# Substitutions in a nanobody against a DUF4440 domain-containing protein

The target was a DUF4440 domain-containing protein from Ditylenchus destructor.

Target sequence: MPLSQTEIDSLINDFIEKFDQGMAKHDAKALAELYHPHATFVTTGVKCDYGREAILKALKLFLESVPPLFKMHPELNVEAGNGEYLITRGYYTWKDATKRPYEIIFKKGSDGKYLAYHDEMGV

Starting nanobody, numbered sequentially along the chain: DVQLQESGGGLVQAGGSLRLSCAASGSSGRFLAMGWWRQAPGKEREFVARIFGGEVKDLADSVKGRFTISIDSAENTLALQMNRLKPEDTAVYYCFAILDEKYWGQGTQVTVSS

In silico complex, binder last:
């Protein structure tokens, strides 16, 4: 069944809230659990990491690299494949409000939950 | 293999200035972050300054307004301009860089005499 725009926005906002919270707590394990076991994590122009173990390491390095007050700001939320995928595009900011782009594709699991499947973050 | 080489340390009188440099070699790509930590005798290491993505700067409260961090992307060189130095700034200053691992330089001594 296709998702309504309200449902799409709610699911993506739930992810964003958990991600912002994990960043604020510097909880790399909690952040890594938001990703599909076979996900990709791209730091644009720097590297690409495949799989949850590599993503956990990348998130630890990301947490050590960033200024405080990370926050995600979605600009476009859509679905594809009759709800099999969700896509969010937007930007994230720091304390000084510098904007960096992101794009995340979520995949629906057999349990009906969405996990980040492809995540590209500009730096 | 990434190597970081600091330079510019030395002895200076209180109120003076120093400019530290850190040259990075052994990487064909850009670093996620670069910055400085320092360690005074008998104290734990403390954060001084960082640049994320070559653009977003973050400085410790104790050095804001006195220190400036910058990067020369053409020369792949990180700099720390230290003005109005105090005896409390005396420490070994370490350059760091983050890519696929966290890399450290050997350190350079800064000594501020009263």
């Amino acid at each position: 069944m296709p998702l309504s725009q309200t449902e799409i926005d709610s699911l993506i906002n739930d992810f964003i809230e958990k991600f912002d919270q994990g960043m604020a707590k510097h909880d790399a394990k909690a952040l890594a659990e938001l990703y599909h076991p076979h996900a990709t994590f791209v730091t644009t122009g720097v590297k690409c990491d495949y799989g949850r173990e590599a993503i956990l390491k990348a998130l630890k390095l990301f947490l050590e690299s960033v200024p405080p007050l990370f926050k995600m700001h979605p600009e476009l939320n859509v679905e594809a494949g009759n709800g099999e995928y969700l896509i969010t595009r937007g930007y994230y900011t720091w304390k000084d409000a510098t904007k960096r782009p992101y794009e995340i594709i979520f995949k629906k699991g057999s349990d009906g939950k969405y996990l980040a499947y492809h995540d590209e973050m500009g730096v | 293999d990434v190597q970081l080489q600091e330079s510019g340390g030395g002895l200076v009188q209180a109120g003076g200035s120093l400019r530290l440099s850190c040259a990075a070699s052994g990487s064909s790509g850009r670093f996620l972050a670069m910055g400085w930590w320092r360690q005074a005798p008998g104290k734990e290491r403390e954060f001084v300054a960082r640049i994320f993505g070559g653009e977003v700067k973050d400085l410790a409260d104790s050095v804001k307004g006195r220190f400036t961090i910058s990067i020369d992307s053409a020369e792949n060189t990180l700099a720390l301009q230290m003005n109005r130095l105090k005896p409390e700034d005396t420490a070994v200053y370490y350059c760091f860089a983050i890519l696929d691992e966290k890399y450290w330089g050997q350190g350079t001594q800064v000594t501020v005499s009263s």

All structures and binding effects described here were predicted by computation, and none is an experimental result.

## Isoleucine 98 to lysine, aspartate 100 to glutamate

In the nanobody's CDR3, Ile98 rested against the target's helical Leu61, Glu64 and Ser65, while Asp100 grazed target Lys57 and Leu61. The pair of substitutions was predicted to diminish binding sharply. No reliable bound structure emerged. A charge beside Leu61 may have been costly, but the two effects could not be separated.

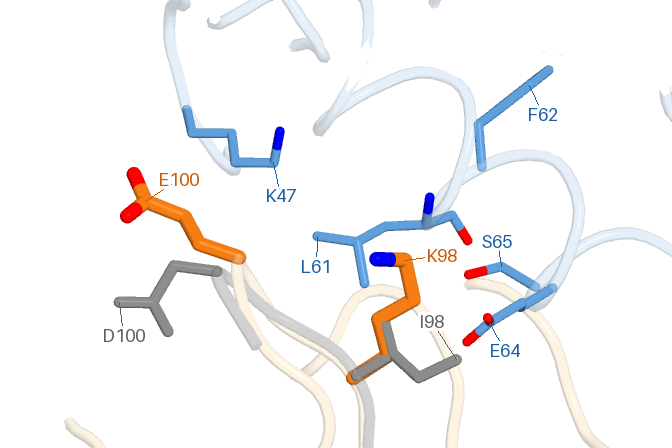
Isoleucine 98 to lysine and aspartate 100 to glutamate, overlaid on the earlier pose, with old side chains gray, new ones orange and target residues, including Leu61 and Glu64, blue. Here and below, any dashes link polar atoms that lie close in one sampled model; the text goes by what most predictions agree on, which may be fewer bonds.

## Glutamate 55 to arginine, isoleucine 98 to methionine

Glu55 in CDR2 formed a salt bridge with target Arg100, and Ile98 lay on the helix. Predicted binding fell far below that of the starting design, and the variant could not be placed with confidence. Two facing arginines would probably repel each other, though the methionine may also have contributed.

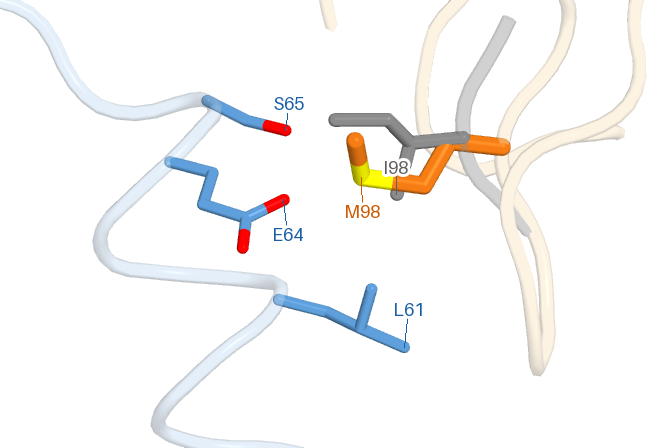
Isoleucine 98 to methionine beside target Leu61, Glu64 and Ser65.

## Glycine 53 to phenylalanine, isoleucine 98 to aspartate

Gly53 in CDR2 just reached the target's last residue, Val123, while Ile98 leaned on the helix around Leu61. This variant was predicted to diminish binding. Its placement was uncertain, leaving crowding by the ring and partial burial of an acid near target Glu64 as possible causes.

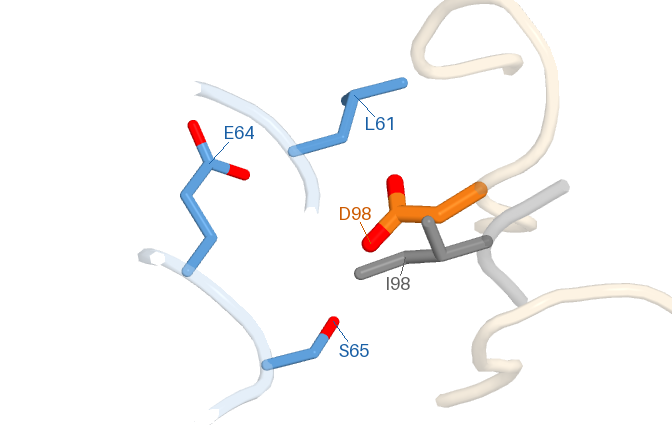
Isoleucine 98 to aspartate with target Leu61, Glu64 and Ser65.

## Leucine 32 to phenylalanine

Leu32 in CDR1 nestled among target Phe62, Ser65 and Val123. Phenylalanine diminished predicted binding and gave no dependable complex. Both side chains are hydrophobic, so the likely problem was fitting a broad, rigid ring into the space leucine had filled.

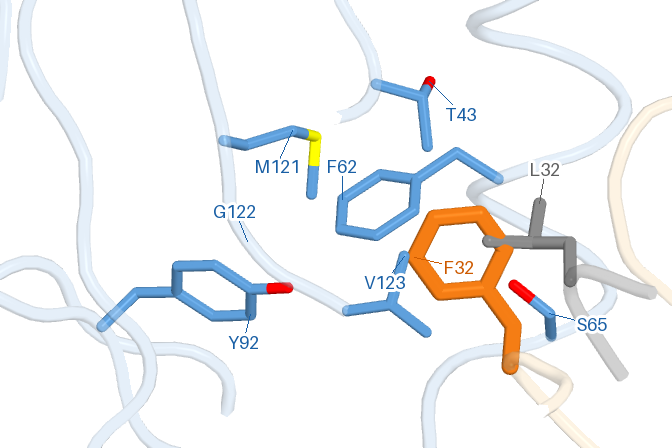
Leucine 32 to phenylalanine among target Thr43, Phe62, Ser65, Tyr92 and Val123.

## Isoleucine 98 to leucine

This substitution only moved the branch point of the side chain touching target Leu61, Glu64 and Ser65. It was predicted to diminish binding greatly, and the bound arrangement was unresolved. Since the two residues match in size and greasiness, the position appeared to depend on isoleucine's particular shape.

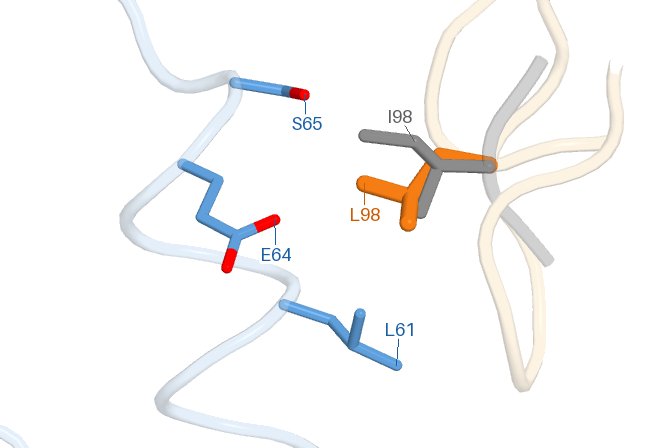
Isoleucine 98 to leucine against target Leu61, Glu64 and Ser65.

## Aspartate 58 to glutamate

Asp58 in CDR2 sat against Pro67 in a target loop. Lengthening it by one carbon diminished modelled binding. There was no trustworthy structure to explain why, and the starting sequence remained the best design so far.

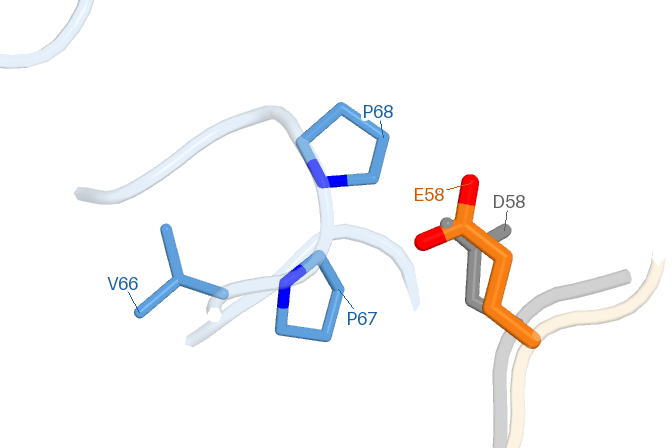
Aspartate 58 to glutamate near target Val66, Pro67 and Pro68.

## Glutamate 55 to aspartate

Here the CDR2 acid paired with target Arg100 was shortened by one carbon. The substitution was predicted to boost binding and was carried forward. Asp55 kept the salt bridge, so the contacts alone did not explain the gain. With one fewer rotatable bond, aspartate may have lost less freedom in forming it.

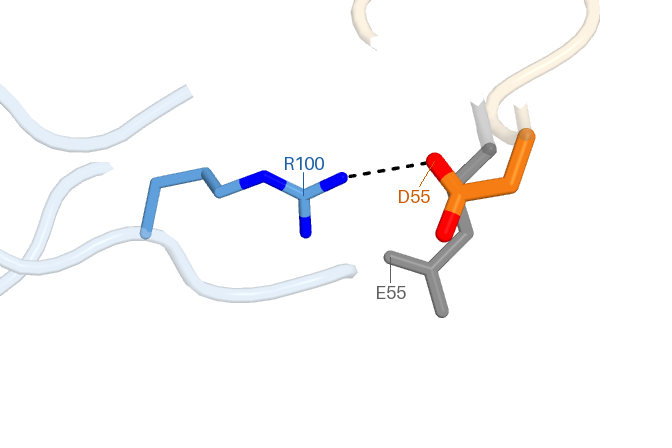
Glutamate 55 to aspartate opposite target Arg100.

## Leucine 32 to phenylalanine, leucine 99 to phenylalanine, lysine 102 to proline

The nanobody's Leu32 contacted target Ser65 and Val123. In CDR3, Leu99 skimmed target Val46, Lys47 and Leu61, and Lys102 formed a salt bridge with target Glu64. Together the substitutions were predicted to diminish binding severely, with no credible placement. Phe32 had already been unfavorable alone, and proline, which cannot form a salt bridge, may also have distorted the loop.

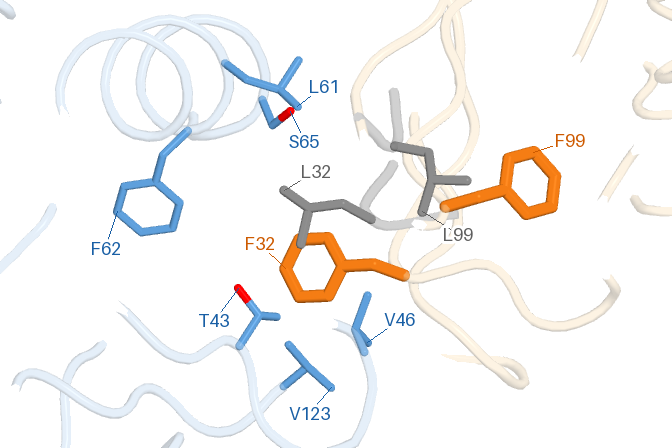
Leucine 32 to phenylalanine and leucine 99 to phenylalanine near target Val46, Leu61, Phe62 and Val123.

## Lysine 57 to threonine, leucine 99 to lysine

The nanobody's Lys57, in CDR2, had no consistent partner, and Leu99 only brushed target Val46, Lys47 and Leu61. A predicted boost in binding made this variant the best design so far.

Thr57 also lacked a stable contact, but Lys99 settled against Val46, and Arg30 in CDR1 gained a hydrogen bond to the backbone of target Thr44. Lysine's carbon chain can cover a hydrophobic residue while its charged tip stays in water. That may have helped, although neither substitution was tested alone.

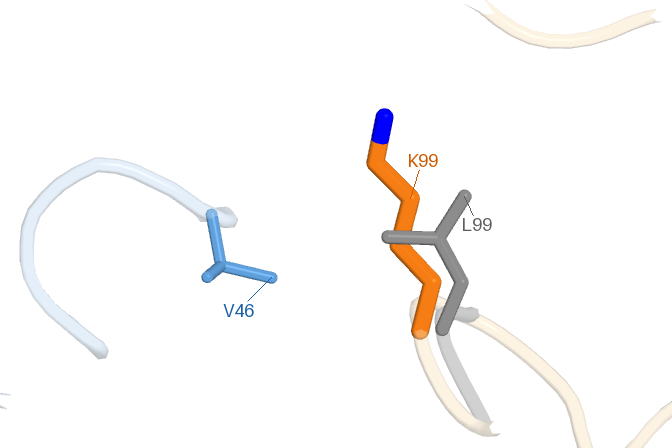
Leucine 99 to lysine beside target Val46.

## Glutamate 101 to aspartate

Glu101 in CDR3 made a salt bridge with the target's Lys57. Shortening it left predicted binding essentially unchanged, and glutamate was retained. Asp101 made only glancing contact with target Lys57 and Leu61, but the backbone of neighboring Asp100 gained a hydrogen bond to that lysine, perhaps offsetting the lost bridge.

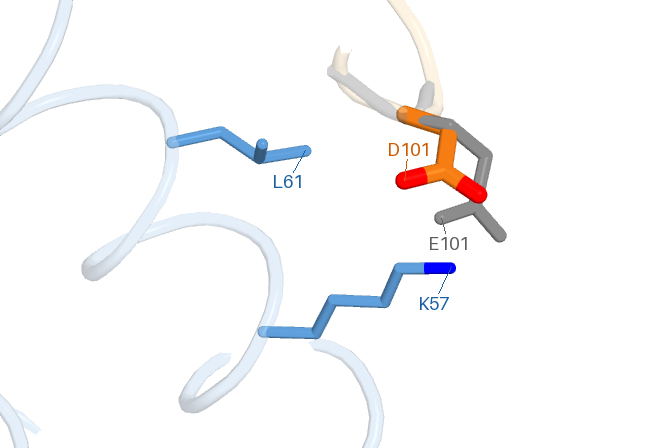
Glutamate 101 to aspartate near target Lys57 and Leu61.

## Glycine 54 to isoleucine, valine 56 to glycine, aspartate 100 to asparagine

In CDR2, Gly54 had no lasting contact and Val56 lay against target Trp94 and Thr98. In CDR3, Asp100 grazed target Lys47, Lys57 and Leu61. The combination was predicted to boost binding, and all three substitutions were carried forward.

Ile54 found no regular partner, Gly56 lightly touched target Pro67, Trp94 and Arg100, and Asn100 kept the same faint contacts as before. These contacts did not account for the gain. Moving the flexible glycine from position 54 to 56 may have let CDR2 adopt a more comfortable shape.

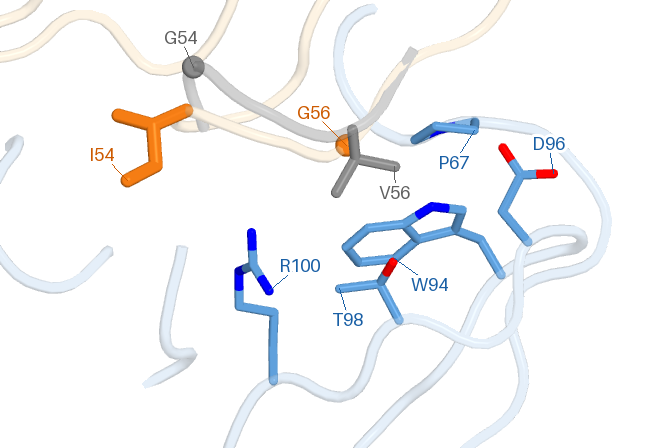
Valine 56 to glycine and glycine 54 to isoleucine near target Pro67, Trp94, Thr98 and Arg100.

## Arginine 30 to serine, phenylalanine 52 to isoleucine, asparagine 100 to tyrosine

The nanobody's Arg30 hydrogen-bonded to the target backbone at Thr44 and Val123. Phe52 in CDR2 was surrounded by target Phe62, Ser65, Val66, Pro67, Tyr92, Trp94 and Val123, while Asn100 in CDR3 was peripheral. Replacing all three greatly diminished predicted binding.

Ser30 lost both hydrogen bonds. Ile52 kept only Pro67 and Trp94 from the ring's partners, though its backbone bonded to target Arg100, and Tyr100 leaned on target Lys47. The nanobody's Leu32, Ala33 and Ile98 each lost a contact too. The new interactions probably could not replace the arginine's reach and the ring's broad surface.

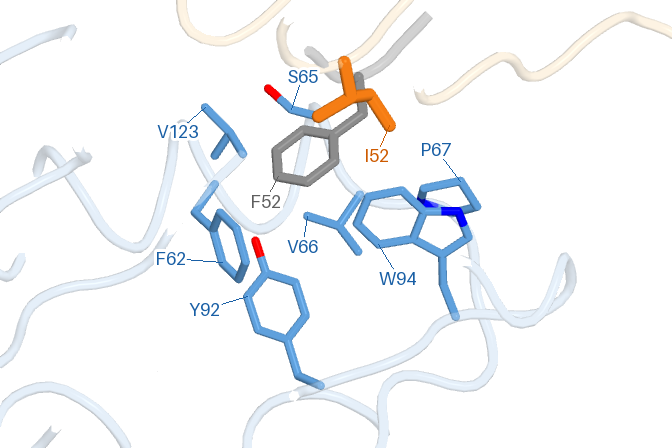
Phenylalanine 52 to isoleucine among target Phe62, Pro67, Tyr92, Trp94 and Val123.

## Glycine 53 to valine, isoleucine 98 to valine, glutamate 101 to tryptophan

In the best design so far, Gly53 brushed target Val123, Ile98 pressed on target Leu61 and Glu64, and Glu101 now only skimmed target Lys57 and Leu61. The variant was predicted to diminish binding steeply and had no well-defined pose. Trimming Ile98 may have left a gap, while bulk at either other site may have caused crowding.

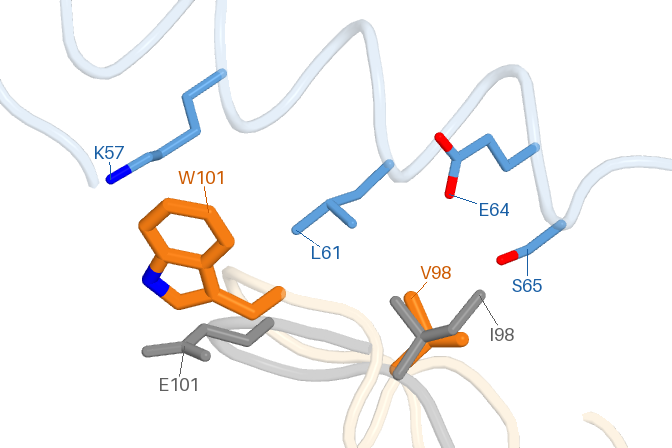
Isoleucine 98 to valine and glutamate 101 to tryptophan along target Lys57, Leu61, Glu64 and Ser65.

## Alanine 33 to glutamine, lysine 99 to asparagine

Ala33 in CDR1 abutted target Ser65, and Lys99 in CDR3 covered target Val46. Computed binding was much diminished, and no convincing complex was found. Glutamine may have been too large for alanine's space, or asparagine too short and polar to cover the valine.

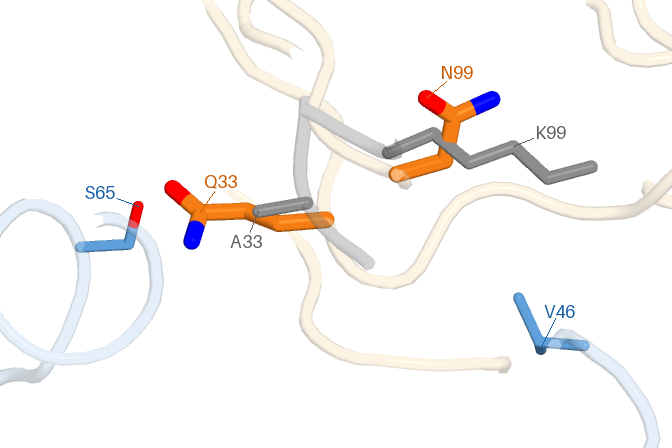
Lysine 99 to asparagine and alanine 33 to glutamine with target Val46 and Ser65.

## Lysine 99 to arginine, lysine 102 to leucine

Of these CDR3 lysines, the first rested on target Val46 and the second paired with target Glu64. Predicted binding held about level, and the variant was not adopted. Arg99 preserved the valine contact, whereas Leu102 gave up the salt bridge and scarcely reached target Leu61. The nanobody's Arg30 and Arg50 each lost a hydrogen bond, but new packing of Arg30 on target Val46 and Ile98 on target Ser65 may have compensated.

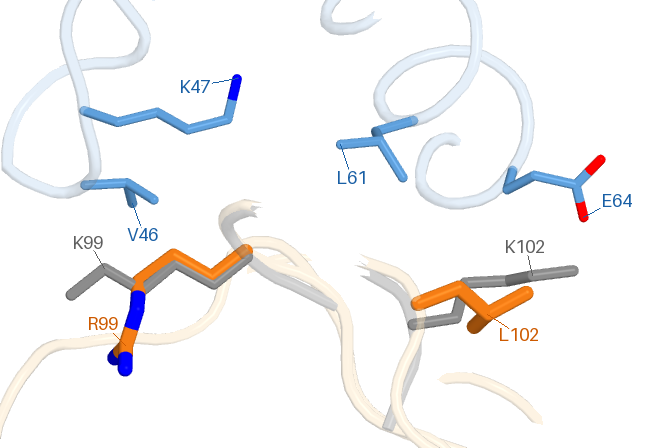
Lysine 99 to arginine and lysine 102 to leucine near target Val46, Lys47, Leu61 and Glu64.

## Aspartate 58 to glutamate, asparagine 100 to glutamine

By now the nanobody's Asp58 both touched target Pro67 and formed a salt bridge with target Lys95, while Asn100 remained loosely engaged. Lengthening both made little difference to predicted binding, so neither substitution was kept.

Glu58 held both contacts and added target Pro68, and Gln100 lay against target Lys47. Elsewhere, the nanobody's Arg30 gained a backbone hydrogen bond, its Lys64 no longer approached target Lys95, and its Leu32 lost target Thr43. Glu58 alone had been unfavorable earlier, suggesting that its effect depended on the surrounding sequence.

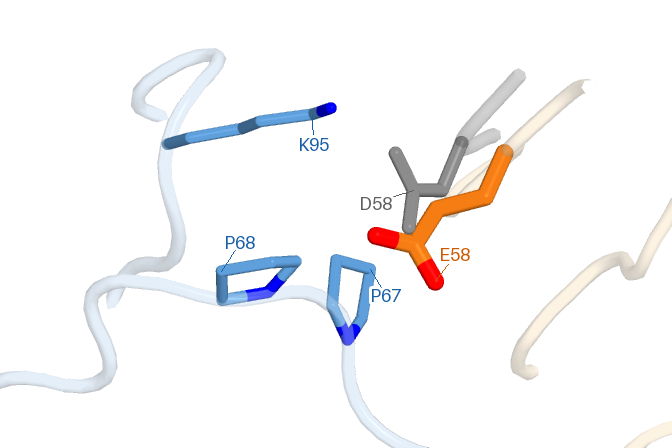
Aspartate 58 to glutamate beside target Pro67, Pro68 and Lys95.

## Glycine 56 to asparagine

Gly56 in CDR2 made slight contact with target Pro67, Trp94 and Arg100. Adding this side chain was predicted to diminish binding substantially. Asn56 met Pro67, and the nanobody's Arg30 and Lys99 gained contacts around target Gly45 and Val46. However, Arg30 lost its bond to target Val123, and Leu32 parted from target Thr43 and Ser65. Accommodating asparagine may have disturbed how CDR1 was seated.

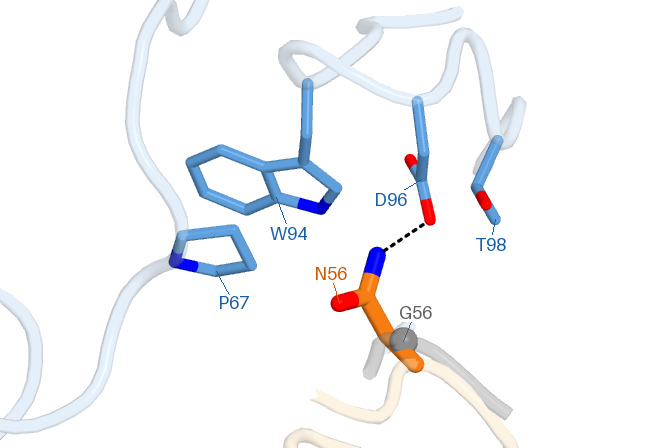
Glycine 56 to asparagine near target Pro67, Trp94, Asp96 and Thr98.

## Glycine 53 to asparagine

Gly53, next to Phe52 in CDR2, had only marginal contact with target Val123. Asparagine strongly diminished predicted binding. It touched Val123 just as faintly, but the nanobody shifted. Its Ile54 and Asn100 gained contacts, while Arg30, Leu32 and Ala33 lost theirs with target Thr44, Phe62 and Ser65, respectively. Glycine probably allowed a loop shape or close approach that asparagine could not.

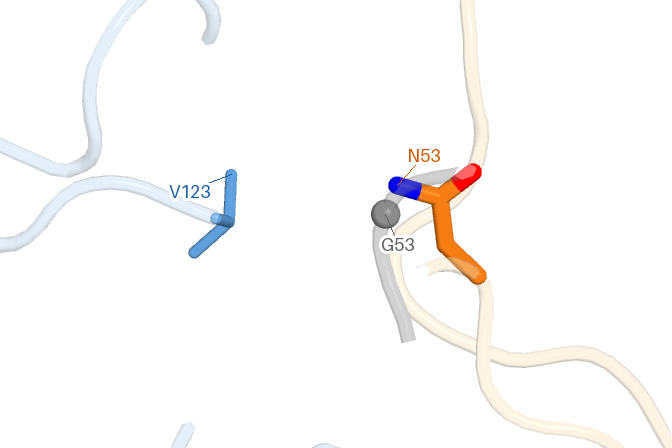
Glycine 53 to asparagine beside target Val123.

## The final design

The best design overall combined glutamate 55 to aspartate, lysine 57 to threonine, leucine 99 to lysine, glycine 54 to isoleucine, valine 56 to glycine and aspartate 100 to asparagine. Together these were predicted to boost binding greatly over the start, with a confidently modelled interface.

Final sequence: DVQLQESGGGLVQAGGSLRLSCAASGSSGRFLAMGWWRQAPGKEREFVARIFGIDGTDLADSVKGRFTISIDSAENTLALQMNRLKPEDTAVYYCFAIKNEKYWGQGTQVTVSS

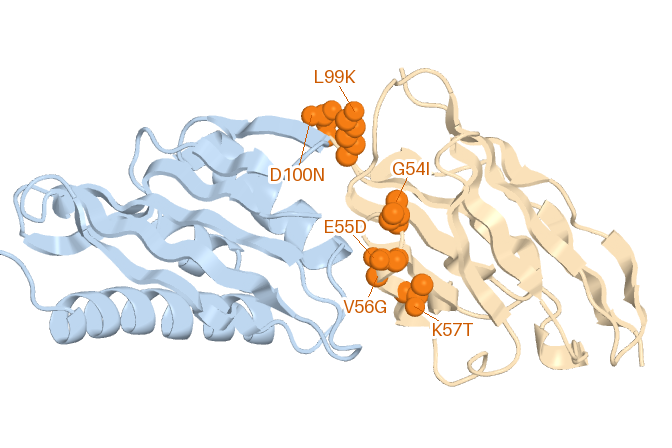
The final complex, with the target pale blue, the nanobody pale orange and side chains that differ from the start as orange spheres.

## What this target wanted from a binder

The predictions favored a closely fitted hydrophobic center. The nanobody's aromatic Phe52 sat among target Phe62, Pro67, Tyr92 and Trp94, with Leu32 and small Ala33 against target Ser65, and Ile98 on target Leu61 and Glu64. Every variant that replaced Ile98 fared worse, although only leucine was tested alone.

Around that center, they favored Arg30 reaching the target backbone, a short acid at 55 facing target Arg100, and a long, positively charged side chain at 99 over target Val46. Arg50 bonded to the backbone of target Glu64 and Ser65, and Asp58 paired with target Lys95. Salt bridges from nanobody positions 101 and 102 appeared more dispensable.

The predictions argued against phenylalanine at 32, reshaping Ile98, and asparagine in place of glycine at 53 or 56, where light contact did not mean freedom to change. Less certainly, because they came in combinations, they also disfavored a positive charge at 55, extra bulk at 33 and removal of the ring at 52.